The target is a WYL domain-containing protein from Paenibacillus, and its sequence here may cover just one domain: MLNFSSYIGRVVMIIYMDRTGRLSQRHIEVRSVTDTTVSAFCLAQRAPRVFLRDGILSALPAKQASVSGAVNSKKD

The binding site is a patch of strands and loops with a short helical turn beside it. The binder is a 125-residue nanobody, which starts as: QVQLVESGGGSVQAGGSLRLSCAASGQTSGINPMGWFRQAPGKEREGVAALRIRSGSTYYADSVKGRFTVSLDNAKNTVYLQMNSLKPEDTALYYCAAIVYVYDPSGTLGLKIYWGQGTQVTVSA

This is the structural model for those sequences.
């Protein structure tokens, strides 16, 4: 799993499952990290939010081309 | 490209158990994590359980915690869902999912989600 403490002030993309089972893909700007949470600014919602670390299924640093559309350009 | 094939669904009375299997094939080297989702009639698809392949760590929705267990075969391409103490509310079409890290031709890293066809689980009172 990505080390969120190394990304404070940076944007990461996460796949998030909440405790009710709802899945979302989000770009978040990391603000602070605890043992159980990531506090961040959610870019799509334009609002702060706290994410449970256990619910972050996957994450990668956001780059300009981290948009999954570029990955799909070749019929994969 | 990844293919996912679920099996093990069926009908059982409340209190019973079922074990679902999901076999992954194709370009499986980038899969992390694999997981289970379900969709009951008239409801949105919801996450049930996930397993991070490399660490072995697991995550469960509150509704199934303590009753369901996700696990990985030693072959590493098959994930299981052991469902115990089944309730009528668990009745749904159960889907396997895999999240894959994928590079495009320019070398940029992204994510893609693959879904299986689903296997029906029916729990009668």
């Amino acid at each position: 799993m990505l080390n969120f403490s190394s990304y404070i002030g940076r944007v990461v993309m996460i796949i998030y499952m909440d405790r009710t089972g709802r899945l979302s893909q989000r770009h978040i700007e990391v603000r602070s990290v605890t043992d159980t949470t990531v506090s961040a600014f959610c870019l799509a919602q334009r609002a702060p939010r706290v994410f449970l670390r256990d619910g972050i299924l996957s994450a990668l640093p956001a780059k300009q081309a981290s948009v999954s559309g570029a990955v799909n350009s070749k019929k994969d | 490209q990844v293919q996912l094939v679920e099996s093990g669904g069926g009908s059982v009375q409340a209190g019973g158990s079922l074990r679902l299997s999901c076999a992954a094939s194709g370009q499986t080297s980038g899969i992390n994590p694999m997981g289970w989702f379900r969709q009951a009639p008239g409801k949105e698809r919801e996450g049930v359980a996930a397993l991070r392949i490399r660490s072995g760590s697991t995550y469960y929705a509150d509704s199934v915690k303590g009753r369901f267990t996700v696990s990985l075969d030693n072959a590493k391409n098959t994930v299981y869902l052991q469902m115990n103490s089944l309730k009528p509310e668990d009745t749904a079409l159960y889907y396997c999912a895999a999240i894959v890290y994928v590079y495009d031709p320019s070398g940029t890293l992204g994510l893609k989600i693959y879904w299986g066809q689903g296997t029906q689980v029916t729990v009668s009172a």

Nothing here is measured in a laboratory: every structure and every effect on binding is a computational prediction. Residues are numbered sequentially along each chain, not by an antibody scheme, and all changes are in the binder.

At the outset, CDR1 touches target Leu57, CDR2 lies against target Met17, Asp18 and Asp54 to Ile56, and CDR3 covers target Met13, Ile15 and Ser58 to Leu60. The framework meets target Arg19, Gly21 and Leu23. Each mutant is built on the current lead, the best design so far, and compared with it.

The first mutant is Arg52→Lys in CDR2, where the arginine hydrogen-bonds to the backbone of target Asp54 and Ile56. Computed binding goes up, and this becomes the current lead. Lysine keeps those bonds and also reaches the backbone of target Arg53. Its compact charged tip probably fits among these carbonyls better than arginine's broad one.

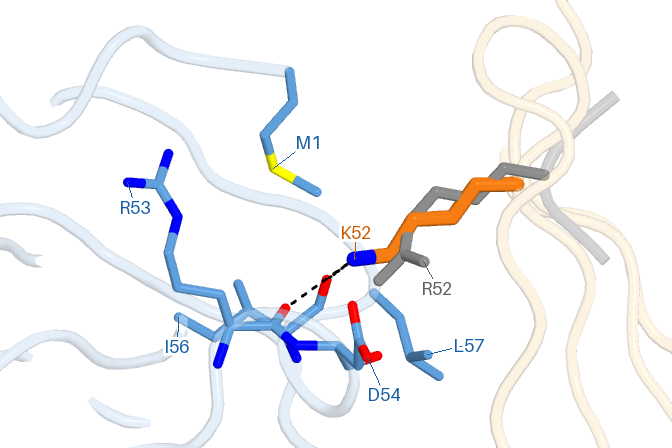
Arg52→Lys near target Arg53, Asp54 and Ile56, with the old side chain gray, the new one orange and target residues blue. Dashes in these pictures mark polar contacts in a single prediction; the description keeps to bonds found in a majority of the models.

Next comes Pro33→Val + Tyr59→Asn + Ile99→Leu + Leu109→Ile. Pro33, Ile99 and Leu109 rest on target Leu57, Ser58 and Leu60 respectively, while Tyr59 bonds to the target backbone from Met17 to Arg19 and lies against Asp54 and Gly55. Computed binding holds about level, so the lead stays. Asn59 keeps only the Asp54 contact, but Leu99 finds target Leu57 and Ile109 bonds to the backbone of target Gln64. Gains and losses may cancel.

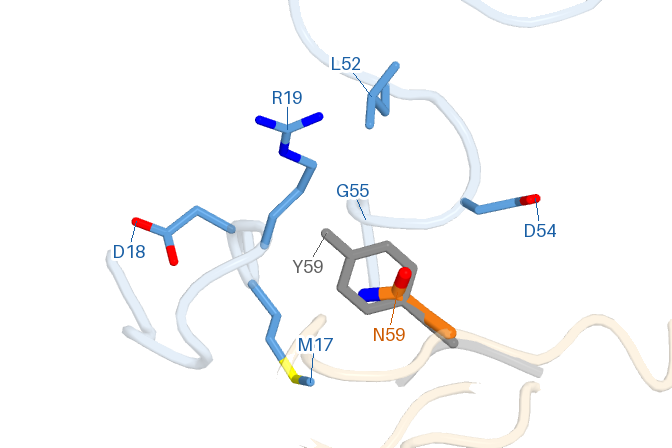
Tyr59→Asn beside target Met17, Asp18, Arg19 and Asp54.

Ser57→Phe replaces a CDR2 serine that just grazes target Asp54. The modelled interaction gets weaker. The phenylalanine finds no lasting partner, and binder Ile99 leaves target Ser58. A large nonpolar ring may be ill suited to this spot beside a carboxylate.

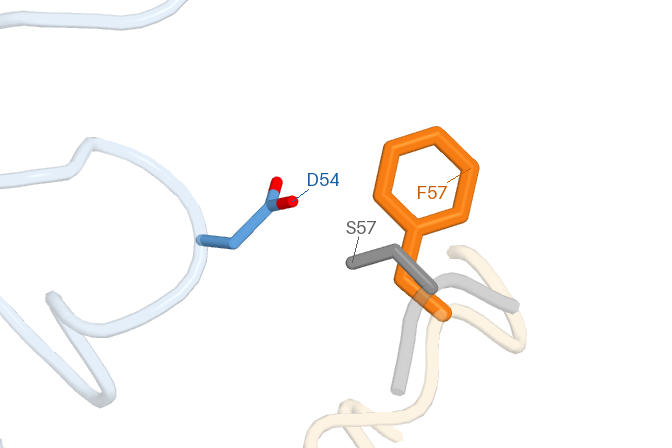
Ser57→Phe with target Asp54.

In Pro33→Tyr + Thr108→Leu + Leu109→Tyr + Leu111→Phe, the old residues touch, in order, target Leu57, Gln64, Leu60, and Ser58 with Leu60. The modelled interface deteriorates sharply. Phe111 spreads over target Met13 to Ile15, but Leu108 loses contact and the nanobody shifts position. Together, the added rings may be too bulky for the original fit.

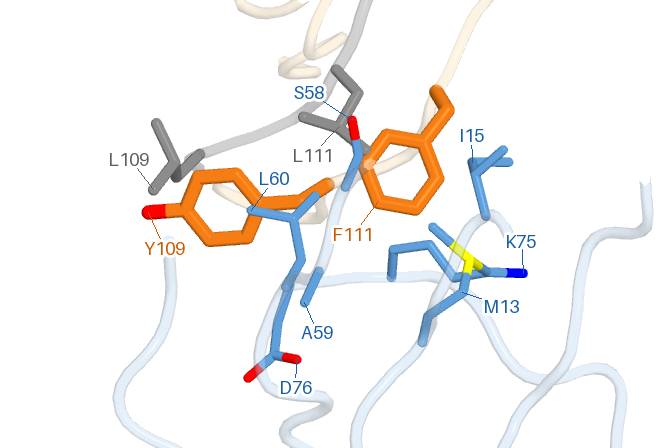
Leu111→Phe and Leu109→Tyr with target Met13, Ile15, Ser58 and Leu60.

Arg54→Lys + Ser57→Asp + Tyr59→Ile + Gly110→Pro alters one well-connected residue, Tyr59. Binder Arg54 has no steady partner, Ser57 skims target Asp54, and Gly110 brushes target Leu60, Gln64 and Ser66. Computed binding goes far down, and no reliable docking arrangement emerges. Lost tyrosine bonds, an acid near target Asp54 and a stiffened CDR3 are all possible causes.

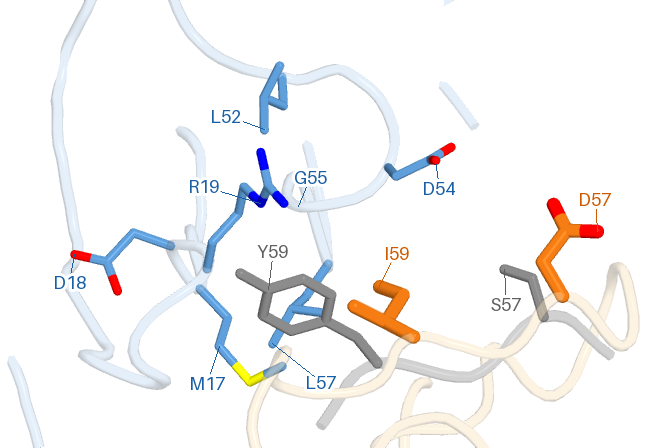
Tyr59→Ile and Ser57→Asp near target Met17, Asp18 and Asp54.

Ile99→Tyr + Leu111→Glu changes CDR3 residues that both sit on target Ser58, with Leu111 also covering target Leu60. The modelled interaction gets much weaker, and the binder's placement is too uncertain to read contacts from. Burying a charge on this largely nonpolar surface would be costly, though the tyrosine's bulk could also matter.

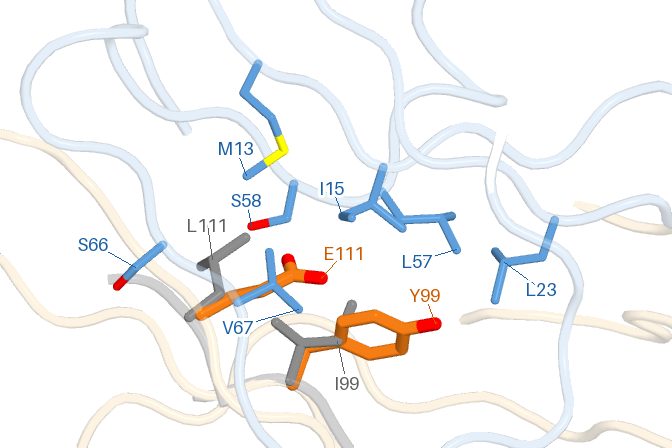
Leu111→Glu and Ile99→Tyr, overlaid on the lead's pose, with target Met13, Ile15, Leu57 and Ser58.

Tyr59→Asp alters only the residue that spans target Met17 to Arg19 and Asp54. Computed binding goes down. Aspartate still touches target Met17 and Asp54 but makes none of the backbone bonds. It is probably too short, and it brings negative charge close to an acidic residue.

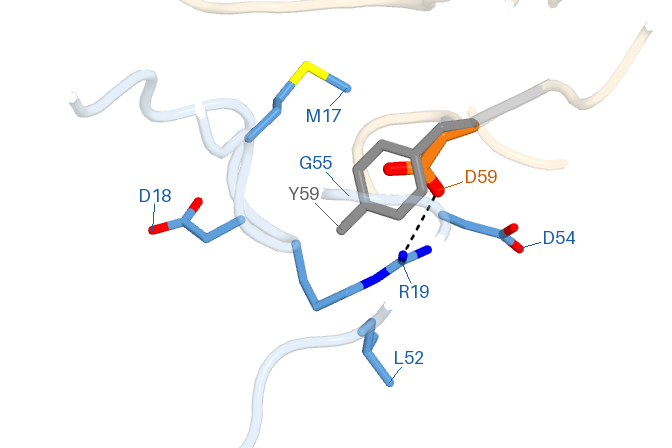
Tyr59→Asp among target Met17, Asp18, Arg19 and Asp54.

With Ile53→Val + Gly110→Gln, the isoleucine has no stable target contact and the glycine only skims target Leu60, Gln64 and Ser66. The modelled interface is essentially unchanged, and neither change is kept. Val53 stays out of contact, while Gln110 hydrogen-bonds to target Ser66. Such a peripheral bond may be worth little more than one to water.

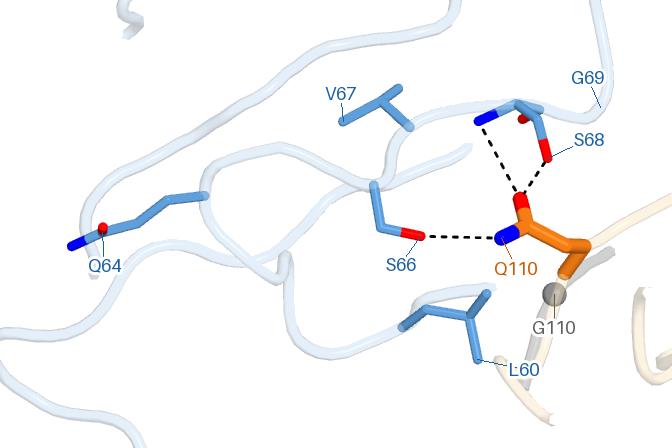
Gly110→Gln near target Leu60, Gln64 and Ser66.

Pro33→Ala + Val100→Ala trims a CDR1 residue lying on target Leu57 and a CDR3 residue with no steady partner. The modelled interface improves, and both changes enter the lead. Ala33 stays on target Leu57, now joined by binder Ala50 and Ile99. Binder Asn32 gains a hydrogen bond to target Ser58 as Tyr101 loses one. Ala100 makes no lasting contact, but the two smaller residues may let the loops settle around Leu57.

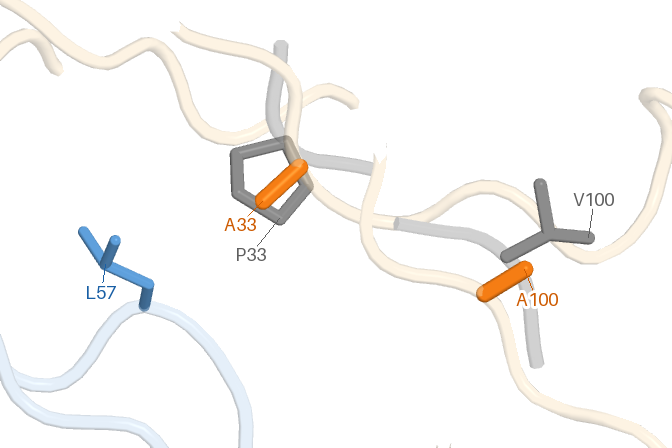
Pro33→Ala and Val100→Ala with target Leu57.

The next mutant is Asn32→Asp + Tyr59→Gln + Pro105→Ser + Gly110→Ile. Asn32 bonds to target Ser58, and Tyr59 to the backbone of target Met17 and Arg19. Pro105 has no steady contact, and Gly110 grazes target Leu60. The modelled interaction gets stronger, so all four carry forward. Asp32 keeps its bond and nestles against Ser58, Gln59 retains the Met17 bond, and binder Lys52 now leans on target Leu57. Ser105 and Ile110 add no evident contact, and no single change can be credited.

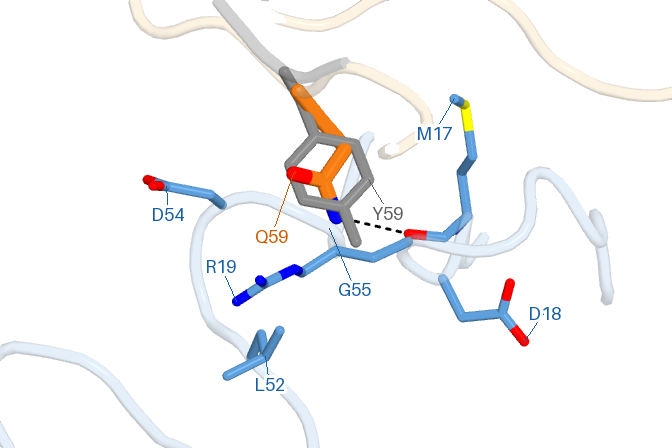
Tyr59→Gln beside target Met17, Arg19, Asp54 and Gly55.

Gln59→Glu swaps amide for acid in a residue that bonds to the backbone of target Met17 and touches target Asp54 and Gly55. Down goes computed binding. The backbone bond disappears, and the new charge sits close to Asp54. Since the shape is nearly the same, the likely causes are repulsion and the loss of a hydrogen-bond donor, echoing aspartate here.

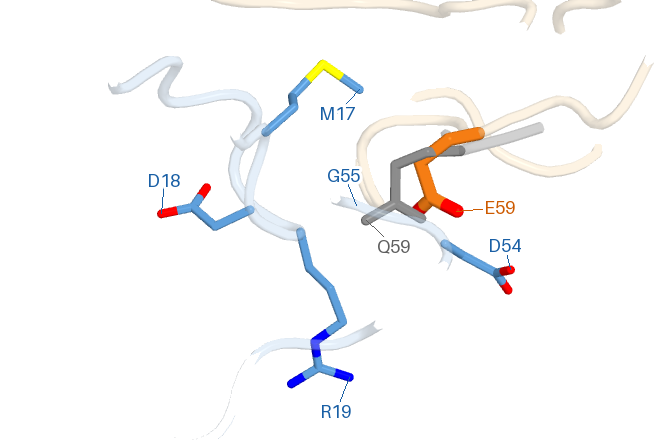
Gln59→Glu with target Met17, Asp54 and Gly55.

In Lys52→Arg + Ile113→Val, the lysine bonds to the backbone of target Arg53 and Asp54 and touches target Met1 and Leu57, while Ile113 rests on target Ile15. The modelled interface deteriorates. Arg52 forms a salt bridge with Asp54 but leaves Met1, and Val113 hardly reaches Ile15. This agrees with the earlier preference for lysine, though the thinner packing at 113 may contribute.

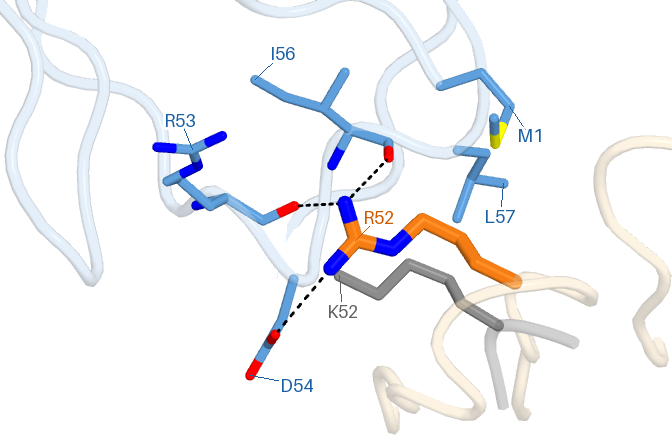
Lys52→Arg near target Met1, Arg53, Asp54 and Ile56.

Lys52→Ile + Leu111→Phe changes that same backbone-bonding lysine and a leucine covering target Met13, Ile15 and Ser58 to Leu60. Computed binding barely moves, and the lead stands. Ile52 touches target Met1 and Asp54 without hydrogen bonds, while Phe111 extends to target Ile14 and Gln25. Wider packing may offset the lost bonds, so phenylalanine at 111 is not always harmful.

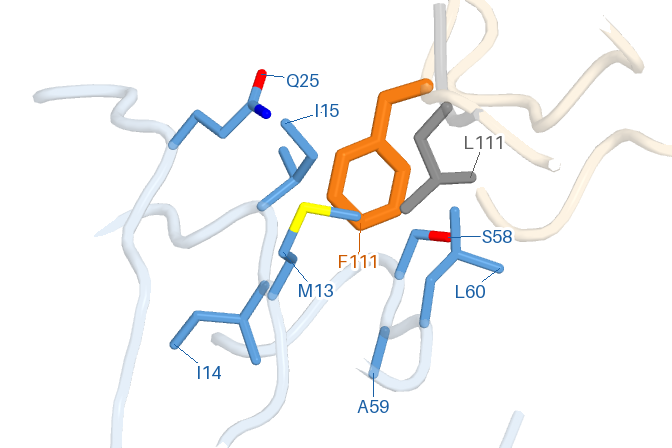
Leu111→Phe over target Met13, Ile14, Ile15, Gln25 and Leu60.

Ala50→Met + Lys52→Trp enlarges two CDR2 residues that both touch target Leu57. The result is a weaker modelled interaction. Trp52 packs against Leu57 and bonds to its backbone, but Met50 makes only glancing contact. The binder shifts, its Ala33 leaves target Leu57, and its Gln59 loses the bond to target Met17. Crowding is a plausible explanation.

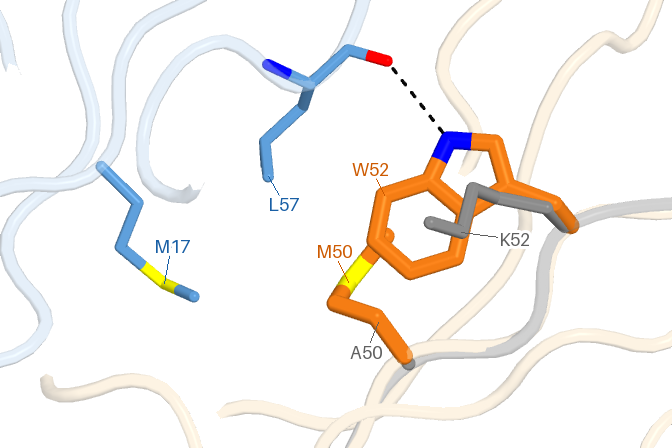
Lys52→Trp and Ala50→Met with target Met17 and Leu57, the old binder overlaid on the new pose.

For Ile99→Val + Tyr101→Asp, the isoleucine lies on target Ile15 and Leu57, and the tyrosine covers target Leu60 and bonds to the backbone of target Ala59. Computed binding stays about the same, and the pair is set aside. Val99 keeps its partners, whereas Asp101 only brushes target Ser58 and Leu60. New packing by binder Leu111 on target Ile14 and binder Ile113 on target Leu23 may compensate.

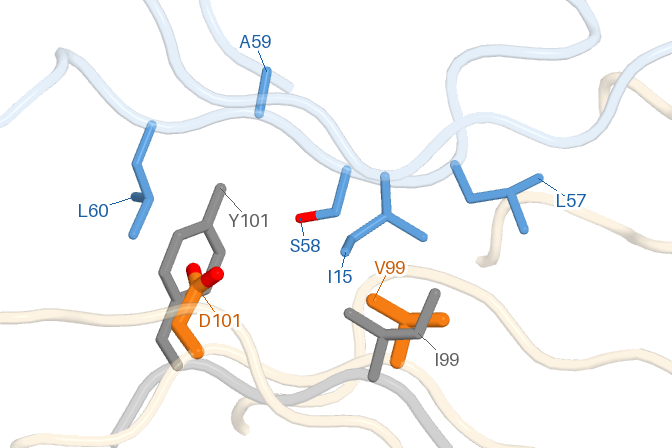
Ile99→Val and Tyr101→Asp with target Ile15, Leu57, Ala59 and Leu60.

Asp32→Tyr + Lys52→Gln + Leu109→Gln + Leu111→Trp replaces residues that engage, in order, target Ser58, the Arg53 and Asp54 backbone, Leu60, and the surface from Met13 to Leu60. The modelled interface deteriorates greatly. Trp111 packs broadly and bonds to Ser58, but Tyr32 and Gln109 scarcely make contact, and Gln52 trades lysine's bonds for one to the backbone of target Ile56. Loosening several anchors at once probably outweighs anything tryptophan adds.

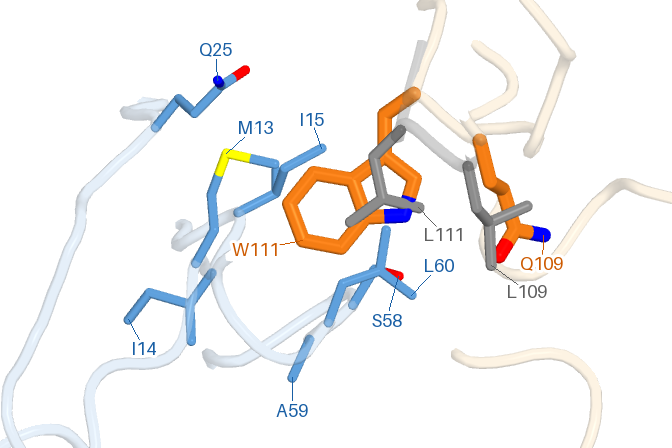
Leu111→Trp and Leu109→Gln with target Met13, Ile15, Ser58 and Leu60.

The best design overall carries Asn32→Asp + Pro33→Ala + Arg52→Lys + Tyr59→Gln + Val100→Ala + Pro105→Ser + Gly110→Ile. Its computed binding is far above the start's, and its interface is predicted with confidence. Its sequence is: QVQLVESGGGSVQAGGSLRLSCAASGQTSGIDAMGWFRQAPGKEREGVAALKIRSGSTQYADSVKGRFTVSLDNAKNTVYLQMNSLKPEDTALYYCAAIAYVYDSSGTLILKIYWGQGTQVTVSA

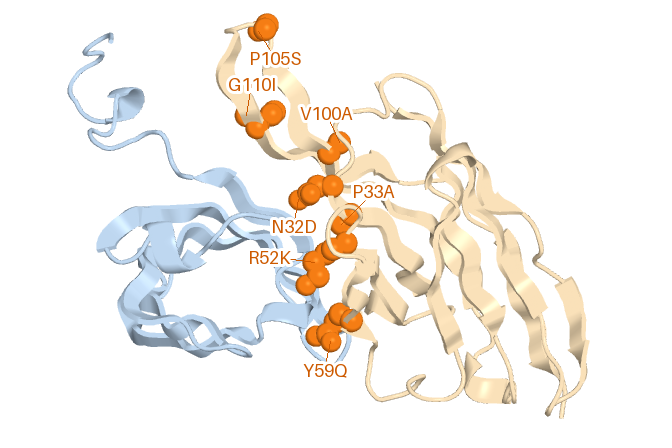
The final complex, with the target pale blue, the binder pale orange and side chains that differ from the start as orange spheres.

Against this target, the predictions favor small binder residues at 33 and 50 around target Leu57, and nonpolar ones at 99, 109, 111 and 113 over target Met13, Ile15, Leu57 and Leu60. At the polar edge they favor lysine over arginine at 52, facing the backbone of target Arg53 and Asp54, a neutral hydrogen-bond donor at 59 for the backbone of target Met17, and a small polar residue at 32 for target Ser58. The framework contacts go untested but persist in the final design: Phe37 on target Leu23, Gly47 with target Gly21, and Asp62 with target Arg19. The predictions disfavor acids at binder position 59 and phenylalanine at 57 and, on the less certain evidence of combined changes, a charge at 111 or added bulk around target Leu57.